The target is a DUF3783 domain-containing protein from Caldisericum exile. Its site is mostly helical, with a short strand and adjoining loops, and mixes hydrophobic side chains with polar and charged ones.

Target sequence: MAKKFLLLGNFTNEEIVKIMQKVKEVINIEDVIFATLTETVKEWKVKDWLKELEEEDAYFKKQKSNK

Starting antibody Fv: VH: QVQLPESGPRLVKPSETLSLTCSVSGESIDDFFYAWTWIRQHPGKGLEWIGNIEYDGDTDYSPSLKTRLTISIDTSKNQFYLRLNSATAADTAVYYCARAILVLLFAHRLFKYFDVWGQGTTVTVSS VL: DIVMTQSPLSLPVTPGEPASISCRSSQSVQYRPDYNFLDWYLQKPGQSPQLLIYLASDRLSGVPDRFSGSGSGTYFTLKISRVEAEDVGVYYCMQSFTDPKTFGQGTKVEIK

Predicted complex (target, then binder):
């Protein structure tokens, strides 16, 4: 199933938590990759950023299942 | 407001199991944004992270305690628990429960800082 | 394990004066340029620790703006622009970059 992306720019961590709580009421959050706009990614092409996000998501989900 | 009272026996005999309960009030512990954490403070020493548990039962343990340590969660009671087997005098400390809140690293949640703490409970391991 | 070393360990202050506490980590606690996983806690006498600063420089809601954090990589500083009597206690830095999460040994701030 294709992943959904929610990309968050210039929010505080406290705001991000509240936003994610509201998203949980609407959709299955396990289908969503949440990510923040950071100085590292500001100059990246969107396609490169989304590919990195999918790879990171897959890596950490694999590590969690191997515990 | 969110409160995290710790409870359990204050005196534990050597070789017995140290068991504590953290009762969470003011919010549900079944949210994916938090890790529920045990931290202790030894007499005359600083703070030591023990471990944490997420709502789905996923745990992270301090390597120095891992072989004796179990952290568990009961979302229906809004509680999480500490068991530390084979207690010794070195386990004498004030024990805190704490809420760890996430920081996003691109696509994943990491529980990085403790924004709410319990009042602490002193546990003494002594004959 | 990442060792966190605070300096000074004891800091007597006069109210109204500035105070500065440093924290060094034995390894970098920086993830990409974006995140420094270094937090500051205050434990007032007879109380539980309380969070002041997270991610090296972000002030928790409700913490007075006289508290500020800075630094990156392996060296971090907490500053109090004008110390008040209510600021006494033990200050701890903590790294959350890698497990086990580790605290500095503490800096006791007291009125002289």
């Amino acid at each position: 199933m294709a992943k959904k992306f929610l990309l968050l720019g210039n929010f505080t961590n406290e705001e991000i938590v509240k936003i994610m709580q509201k998203v949980k009421e609407v959709i299955n959050i396990e289908d969503v990759i949440f990510a923040t706009l950071t100085e590292t990614v500001k100059e990246w092409k969107v396609k490169d950023w989304l590919k990195e996000l999918e790879e990171e998501d897959a890596y950490f989900k694999k590590q969690k299942s191997n515990k | 407001q969110v409160q995290l009272p710790e409870s359990g026996p204050r005196l534990v005999k050597p070789s017995e199991t140290l068991s504590l309960t953290c009762s969470v009030s003011g919010e549900s512990i079944d949210d994916f944004f938090y890790a529920w954490t045990w931290i202790r403070q030894h007499p005359g020493k600083g703070l030591e992270w023990i471990g944490n548990i997420e709502y789905d039962g996923d745990t992270d343990y301090s390597p120095s305690l891992k072989t004796r340590l179990t952290i568990s969660i009961d979302t229906s009671k809004n509680q999480f628990y500490l068991r530390l087997n084979s207690a010794t005098a070195a386990d004498t400390a004030v024990y805190y429960c704490a809420r760890a809140i996430l920081v996003l690293l691109f696509a994943h949640r990491l529980f990085k800082y403790f924004d709410v703490w319990g009042q602490g409970t002193t546990v003494t391991v002594s004959s | 394990d990442i060792v966190m070393t605070q300096s000074p360990l004891s800091l007597p202050v006069t109210p109204g004066e500035p105070a500065s506490i440093s924290c060094r980590s034995s390894q970098s606690v920086q993830y990409r340029p974006d995140y420094n996983f270094l937090d500051w806690y205050l434990q007032k006498p007879g109380q539980s620790p309380q969070l002041l600063i997270y991610l090296a420089s972000d002030r928790l809601s409700g913490v007075p703006d006289r508290f500020s954090g800075s630094g990156s990589g392996t060296y971090f500083t907490l500053k109090i622009s004008r110390v008040e009597a209510e600021d006494v206690g033990v200050y701890y830095c903590m790294q959350s970059f890698t497990d086990p999460k580790t605290f500095g040994q503490g800096t006791k701030v007291e009125i002289k």

All structures and binding outcomes here are computed predictions, not laboratory measurements. Numbering is sequential along each chain. Binder residues are marked VH or VL, and unmarked residues belong to the target. Each variant is compared with the parent sequence, the best design so far.

## VH Asp30 to Asn

VH Asp30, in CDR-H1, only grazes the target's Lys24. By the model's reckoning, the Asn variant binds about as well as the parent sequence, which stays. Asn is just as peripheral, suggesting that the charge matters little.

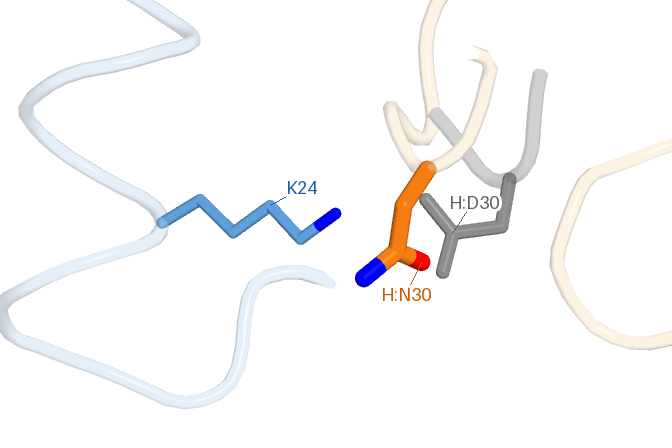
VH Asp30 to Asn beside Lys24, with the old side chain gray, the new one orange and the target blue. Here and below, any dashes link polar atoms that lie close in one sampled model; the text counts only contacts that most of the models share.

## VH Phe33 to Tyr

VH Phe33, in CDR-H1, rests against Val17, Met20 and Gln21. Per the model, Tyr probably leaves affinity unchanged, and it is not kept. Its ring meets the same residues, so the hydroxyl seems to add little.

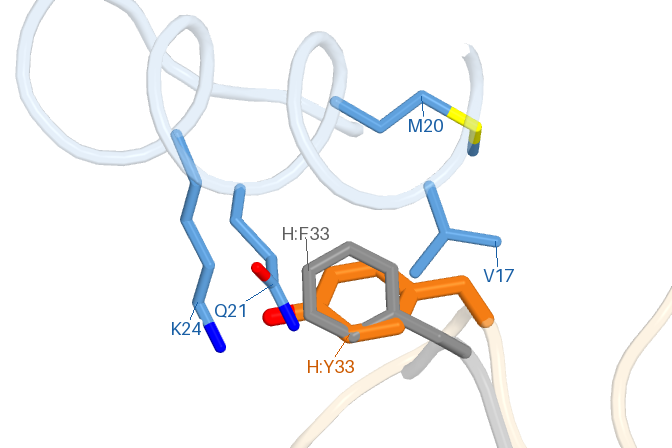
VH Phe33 to Tyr, with Val17, Met20, Gln21 and Lys24.

## VH Asp30 to Gln

This replacement lengthens VH Asp30, at the fringe of Lys24. Taken on its own, it appears binding-neutral in the prediction and is set aside. Gln finds no lasting contact, which again suggests a dispensable position.

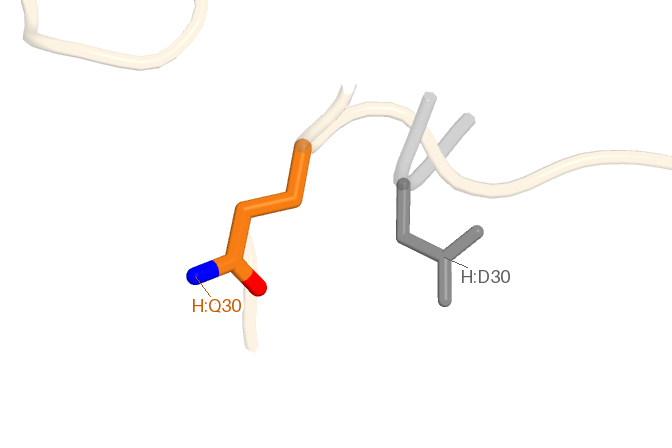
VH Asp30 to Gln, with no target residue near enough to draw.

## VH Ile101 to Val and VH Leu102 to Gly

In CDR-H3, VH Ile101 lies against Val17, and the VH Leu102 backbone hydrogen-bonds to Asn13. The model rates the double variant a stronger binder, and it becomes the parent sequence.

Val only brushes Asn13 and Val17, while Gly keeps the backbone bond. VL Ser61 gains a hydrogen bond to Glu14, and VH Asp31 loses its salt bridge to Lys24. Less bulk may let the loop settle better, but neither replacement can be credited alone.

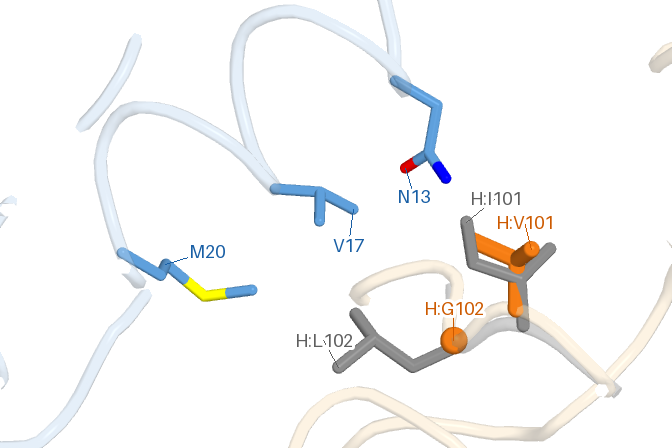
VH Ile101 to Val and VH Leu102 to Gly, with Asn13, Val17 and Met20.

## VL Tyr54 to Phe

The framework residue VL Tyr54 lies against Glu14, hydrogen-bonding to its side chain and backbone. Per the model, Phe probably lowers affinity, so Tyr stays. The ring contact survives, but those bonds vanish, as does one from VL Ser61 to Glu14. The hydroxyl likely anchors this polar cluster.

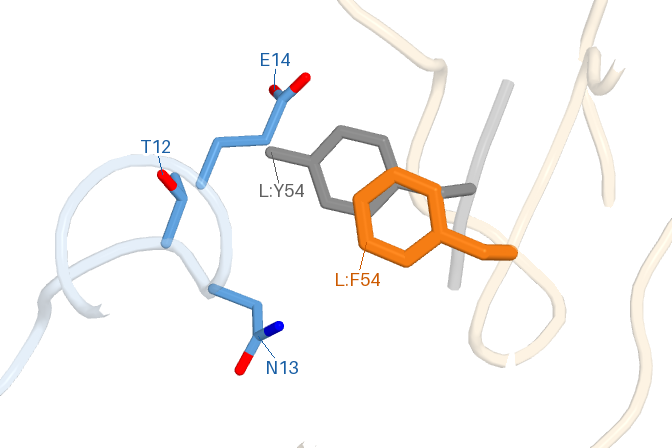
VL Tyr54 to Phe, with Thr12, Asn13 and Glu14.

## VL Asp34 to Gly and VL Ser61 to Gly

VL Asp34, in CDR-L1, contacts Thr38 and hydrogen-bonds to the Glu39 backbone. VL Ser61, in CDR-L2, bonds to Glu14 through backbone and side chain. Together, the replacements appear to disfavor predicted binding and are dropped. The model cannot place this variant reliably, so lost polar contacts and looser loops are only possible explanations.

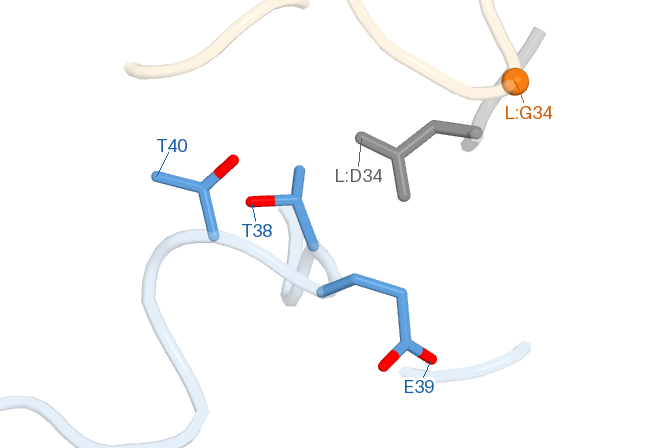
VL Asp34 to Gly, with Thr38, Glu39 and Thr40.

## VH Tyr34 to Met and VL Ser61 to Val

VH Tyr34, in CDR-H1, leans on Val17, while VL Ser61 hydrogen-bonds to Glu14. By the model's reckoning, this variant binds more weakly, and the parent sequence stands. Met scarcely reaches Val17, and Val touches Glu14 without bonding. A nonpolar group is a poor partner for a carboxylate, though either replacement could be responsible.

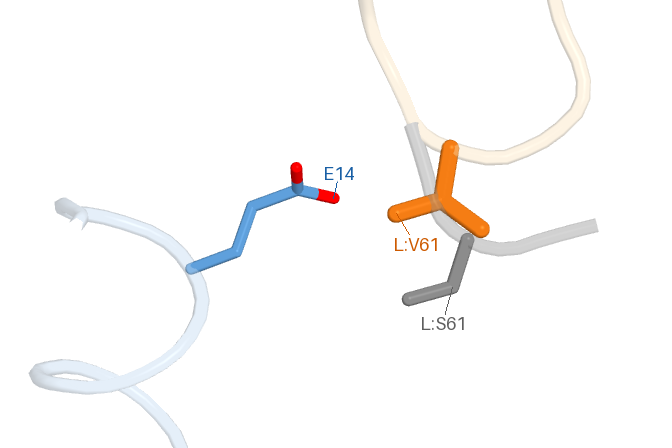
VL Ser61 to Val beside Glu14.

## VH Phe33 to Val

VH Phe33 now contacts Val17, Met20, Gln21 and Lys24. Per the model, Val probably boosts affinity, and it is carried forward.

Val keeps those contacts except Lys24, which VH Phe32 picks up. VH Asp31 gains a hydrogen bond to Gln21, and VH Leu104 reaches Ala35. A compact hydrophobic side chain may let its neighbors approach the target more closely than either aromatic ring does.

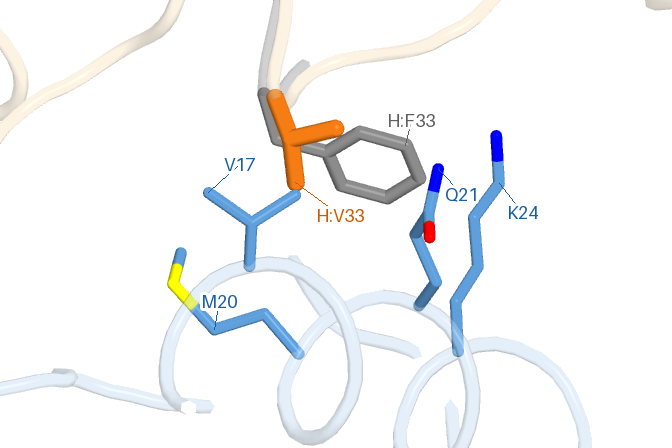
VH Phe33 to Val, with Val17, Met20, Gln21 and Lys24.

## VH Arg109 to Leu

VH Arg109, in CDR-H3, sits against Met20. Taken on its own, Leu appears to favor binding in the model, and it joins the parent sequence.

Leu keeps that contact, and VL Pro33 gains one with Glu39, although some others lapse, including VH Val33 with Met20. Leu plausibly suits the nonpolar methionine better than a charged residue that forms no salt bridge with the target.

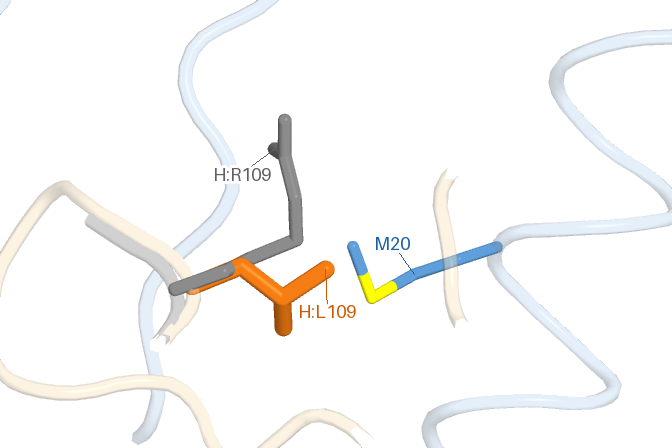
VH Arg109 to Leu beside Met20.

## VL Tyr54 to Arg

VL Tyr54 offers Glu14 both its ring and a hydrogen bond. The model rates the Arg variant a far weaker binder, and it is discarded. Arg forms a salt bridge with Glu14, but VL Asp34 loses hydrogen bonds to Thr38 and the Thr40 backbone, and VH Ala107 leaves Leu53. The new charge pair may come at the cost of the wider fit.

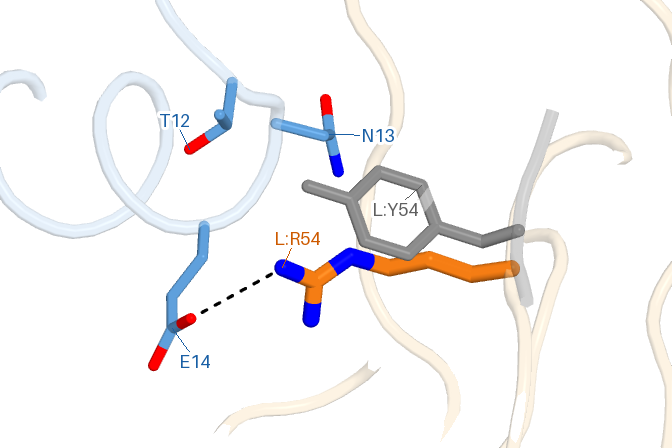
VL Tyr54 to Arg, with Thr12, Asn13 and Glu14.

## VH Tyr113 to Phe

VH Tyr113, in CDR-H3, hydrogen-bonds to Asn13. Per the model, Phe probably lowers affinity, so Tyr is retained. Phe merely skims Asn13, and VL Ser61 loses a bond to Glu14. The missing hydroxyl is the likely cause.

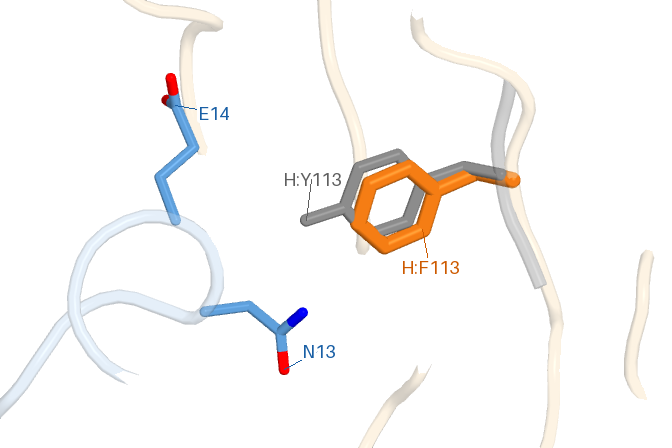
VH Tyr113 to Phe, with Asn13 and Glu14.

## VH Phe114 to Met and VL Pro33 to Asp

VH Phe114, in CDR-H3, has no persistent target contact, while VL Pro33, in CDR-L1, rests on Glu39. The pair appears binding-neutral in the model and is not adopted. Met also stays off the target, and Asp lightly touches Glu39 and Thr40, suggesting that the proline contact is not essential.

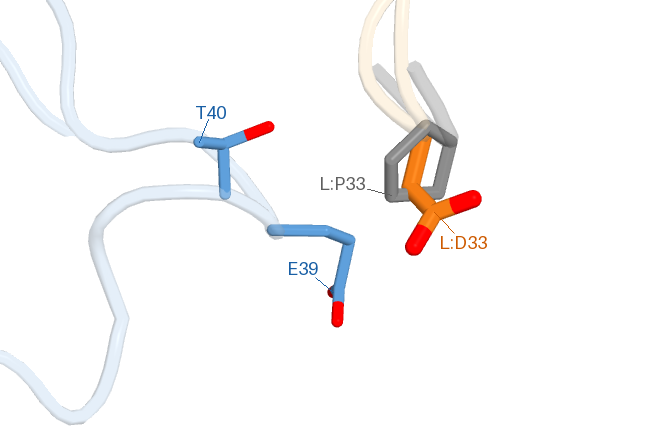
VL Pro33 to Asp, with Glu39 and Thr40.

## VH Tyr34 to Phe and VL Pro33 to Asp

VH Tyr34 now just brushes Val17 and Gln21, and VL Pro33 contacts Glu39. By the model's reckoning, this variant roughly matches the parent sequence, which stays. Phe settles onto Val17, while Asp again sits loosely by Glu39 and Thr40. The effects may be small or may cancel.

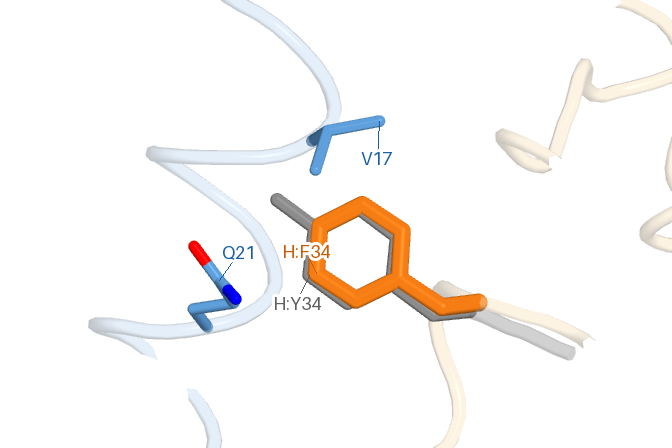
VH Tyr34 to Phe, with Val17 and Gln21.

## VH Gly102 to Asp

VH Gly102 hydrogen-bonds to Asn13 through its backbone. Per the model, Asp probably lowers affinity sharply, so Gly remains.

The bond persists, and VH Val103 and VH Leu104 also engage Asn13. However, VH Ala107 loses Leu53 and Glu56, and VH Phe32 loses the target's Phe34. The loop seems to rearrange unfavorably around the added side chain or its charge.

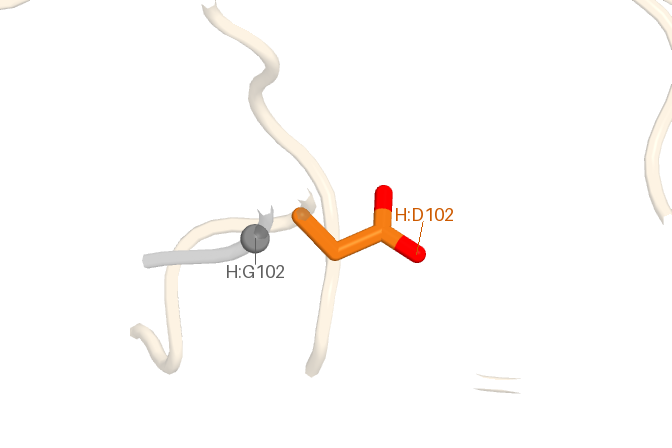
VH Gly102 to Asp, with no target residue near enough to draw.

## VH Tyr55 to His and VH Ala107 to Gly

VH Tyr55, in CDR-H2, makes no stable target contact, whereas VH Ala107, in CDR-H3, nestles against Leu53, Glu56 and Asp57. Together, the replacements appear neutral for predicted binding and are left out.

His makes no lasting contact either, and Gly grazes Ile33, Phe34 and Leu53. VH Phe106 trades Leu53 and Glu56 for Thr40, while VH His108 picks up Glu56, so repacking may offset the lost methyl group.

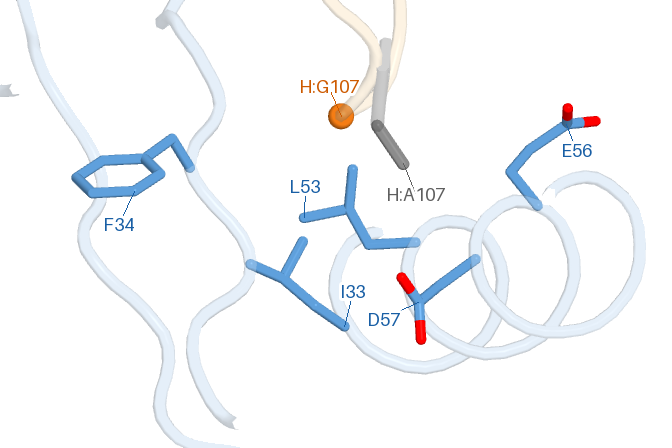
VH Ala107 to Gly, with Ile33, Phe34, Leu53, Glu56 and Asp57.

## VL Leu60 to Phe

VL Leu60, in CDR-L2, lies against Glu14. The model rates the Phe variant about as good a binder as the parent sequence, and Leu stays. Phe makes the same contact, so its extra bulk apparently goes unused.

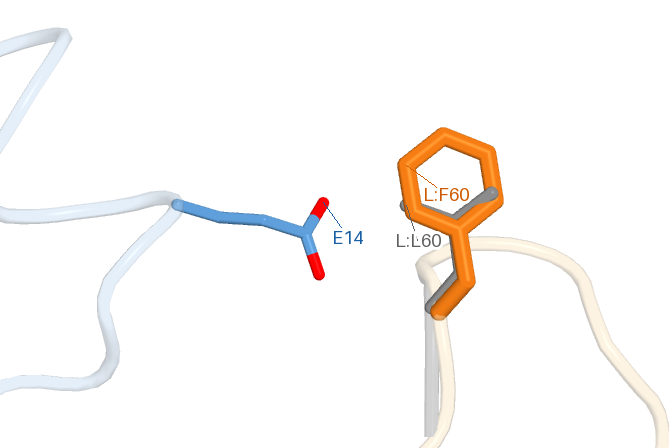
VL Leu60 to Phe beside Glu14.

## VH Val101 to Leu

VH Val101 lightly touches Asn13 and Val17. Per the model, Leu probably lowers affinity greatly, and it is rejected. Leu sits more firmly on Val17 and VH Asp60 gains a salt bridge to Lys67, but VH Phe106 loses Glu52 and VL Ser61 loses a bond to Glu14. A larger side chain here may shift the rest of the interface.

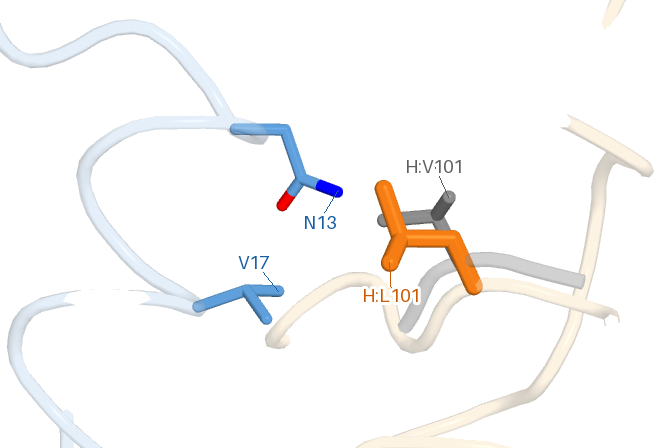
VH Val101 to Leu, with Asn13 and Val17.

## The resulting design

The best design carries VH Phe33 to Val, VH Ile101 to Val, VH Leu102 to Gly and VH Arg109 to Leu, with VL unchanged. It is predicted to bind far better than the start, with a confidently modelled interface.

Final sequence: VH: QVQLPESGPRLVKPSETLSLTCSVSGESIDDFVYAWTWIRQHPGKGLEWIGNIEYDGDTDYSPSLKTRLTISIDTSKNQFYLRLNSATAADTAVYYCARAVGVLLFAHLLFKYFDVWGQGTTVTVSS VL: DIVMTQSPLSLPVTPGEPASISCRSSQSVQYRPDYNFLDWYLQKPGQSPQLLIYLASDRLSGVPDRFSGSGSGTYFTLKISRVEAEDVGVYYCMQSFTDPKTFGQGTKVEIK

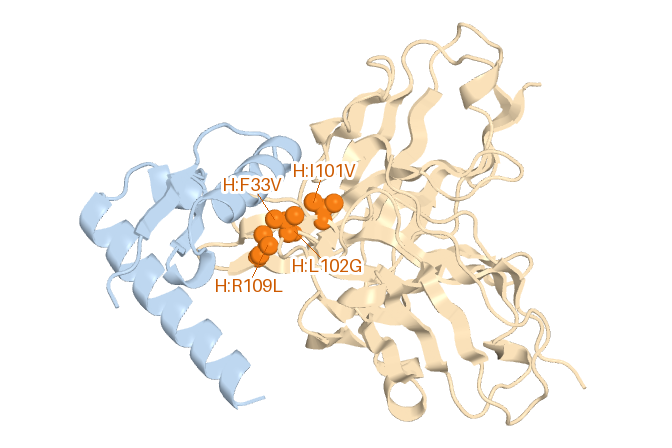
The final complex, with the target pale blue, the binder pale orange and the replaced side chains as orange spheres.

## What the target wants

The predictions favor hydrophobic cover around Val17, Met20 and Phe34, supplied by VH Phe32, a compact VH Val33, VH Leu104 and VH Leu109. Further along the site, VH Phe106, VH Ala107 and VH His108 cover the surface from Glu52 to Phe60. The acidic VH Asp56 and VH Asp58 pair with Lys64 and Lys67, though no variant tests them.

Around Asn13 and Glu14, the predictions favor hydroxyl groups: VH Tyr113, VL Tyr54 and, less certainly, VL Ser61. VL Asp34 and VL Tyr35 supply hydrogen bonds along Thr36 to Thr40.

The model prefers small residues at VH 101 and VH 102. It disfavors Leu at the former, Asp at the latter, Arg at VL 54, and removing the hydroxyl of VH Tyr113 or VL Tyr54. A new local contact can accompany weaker predicted binding, so each replacement is best judged across the whole interface.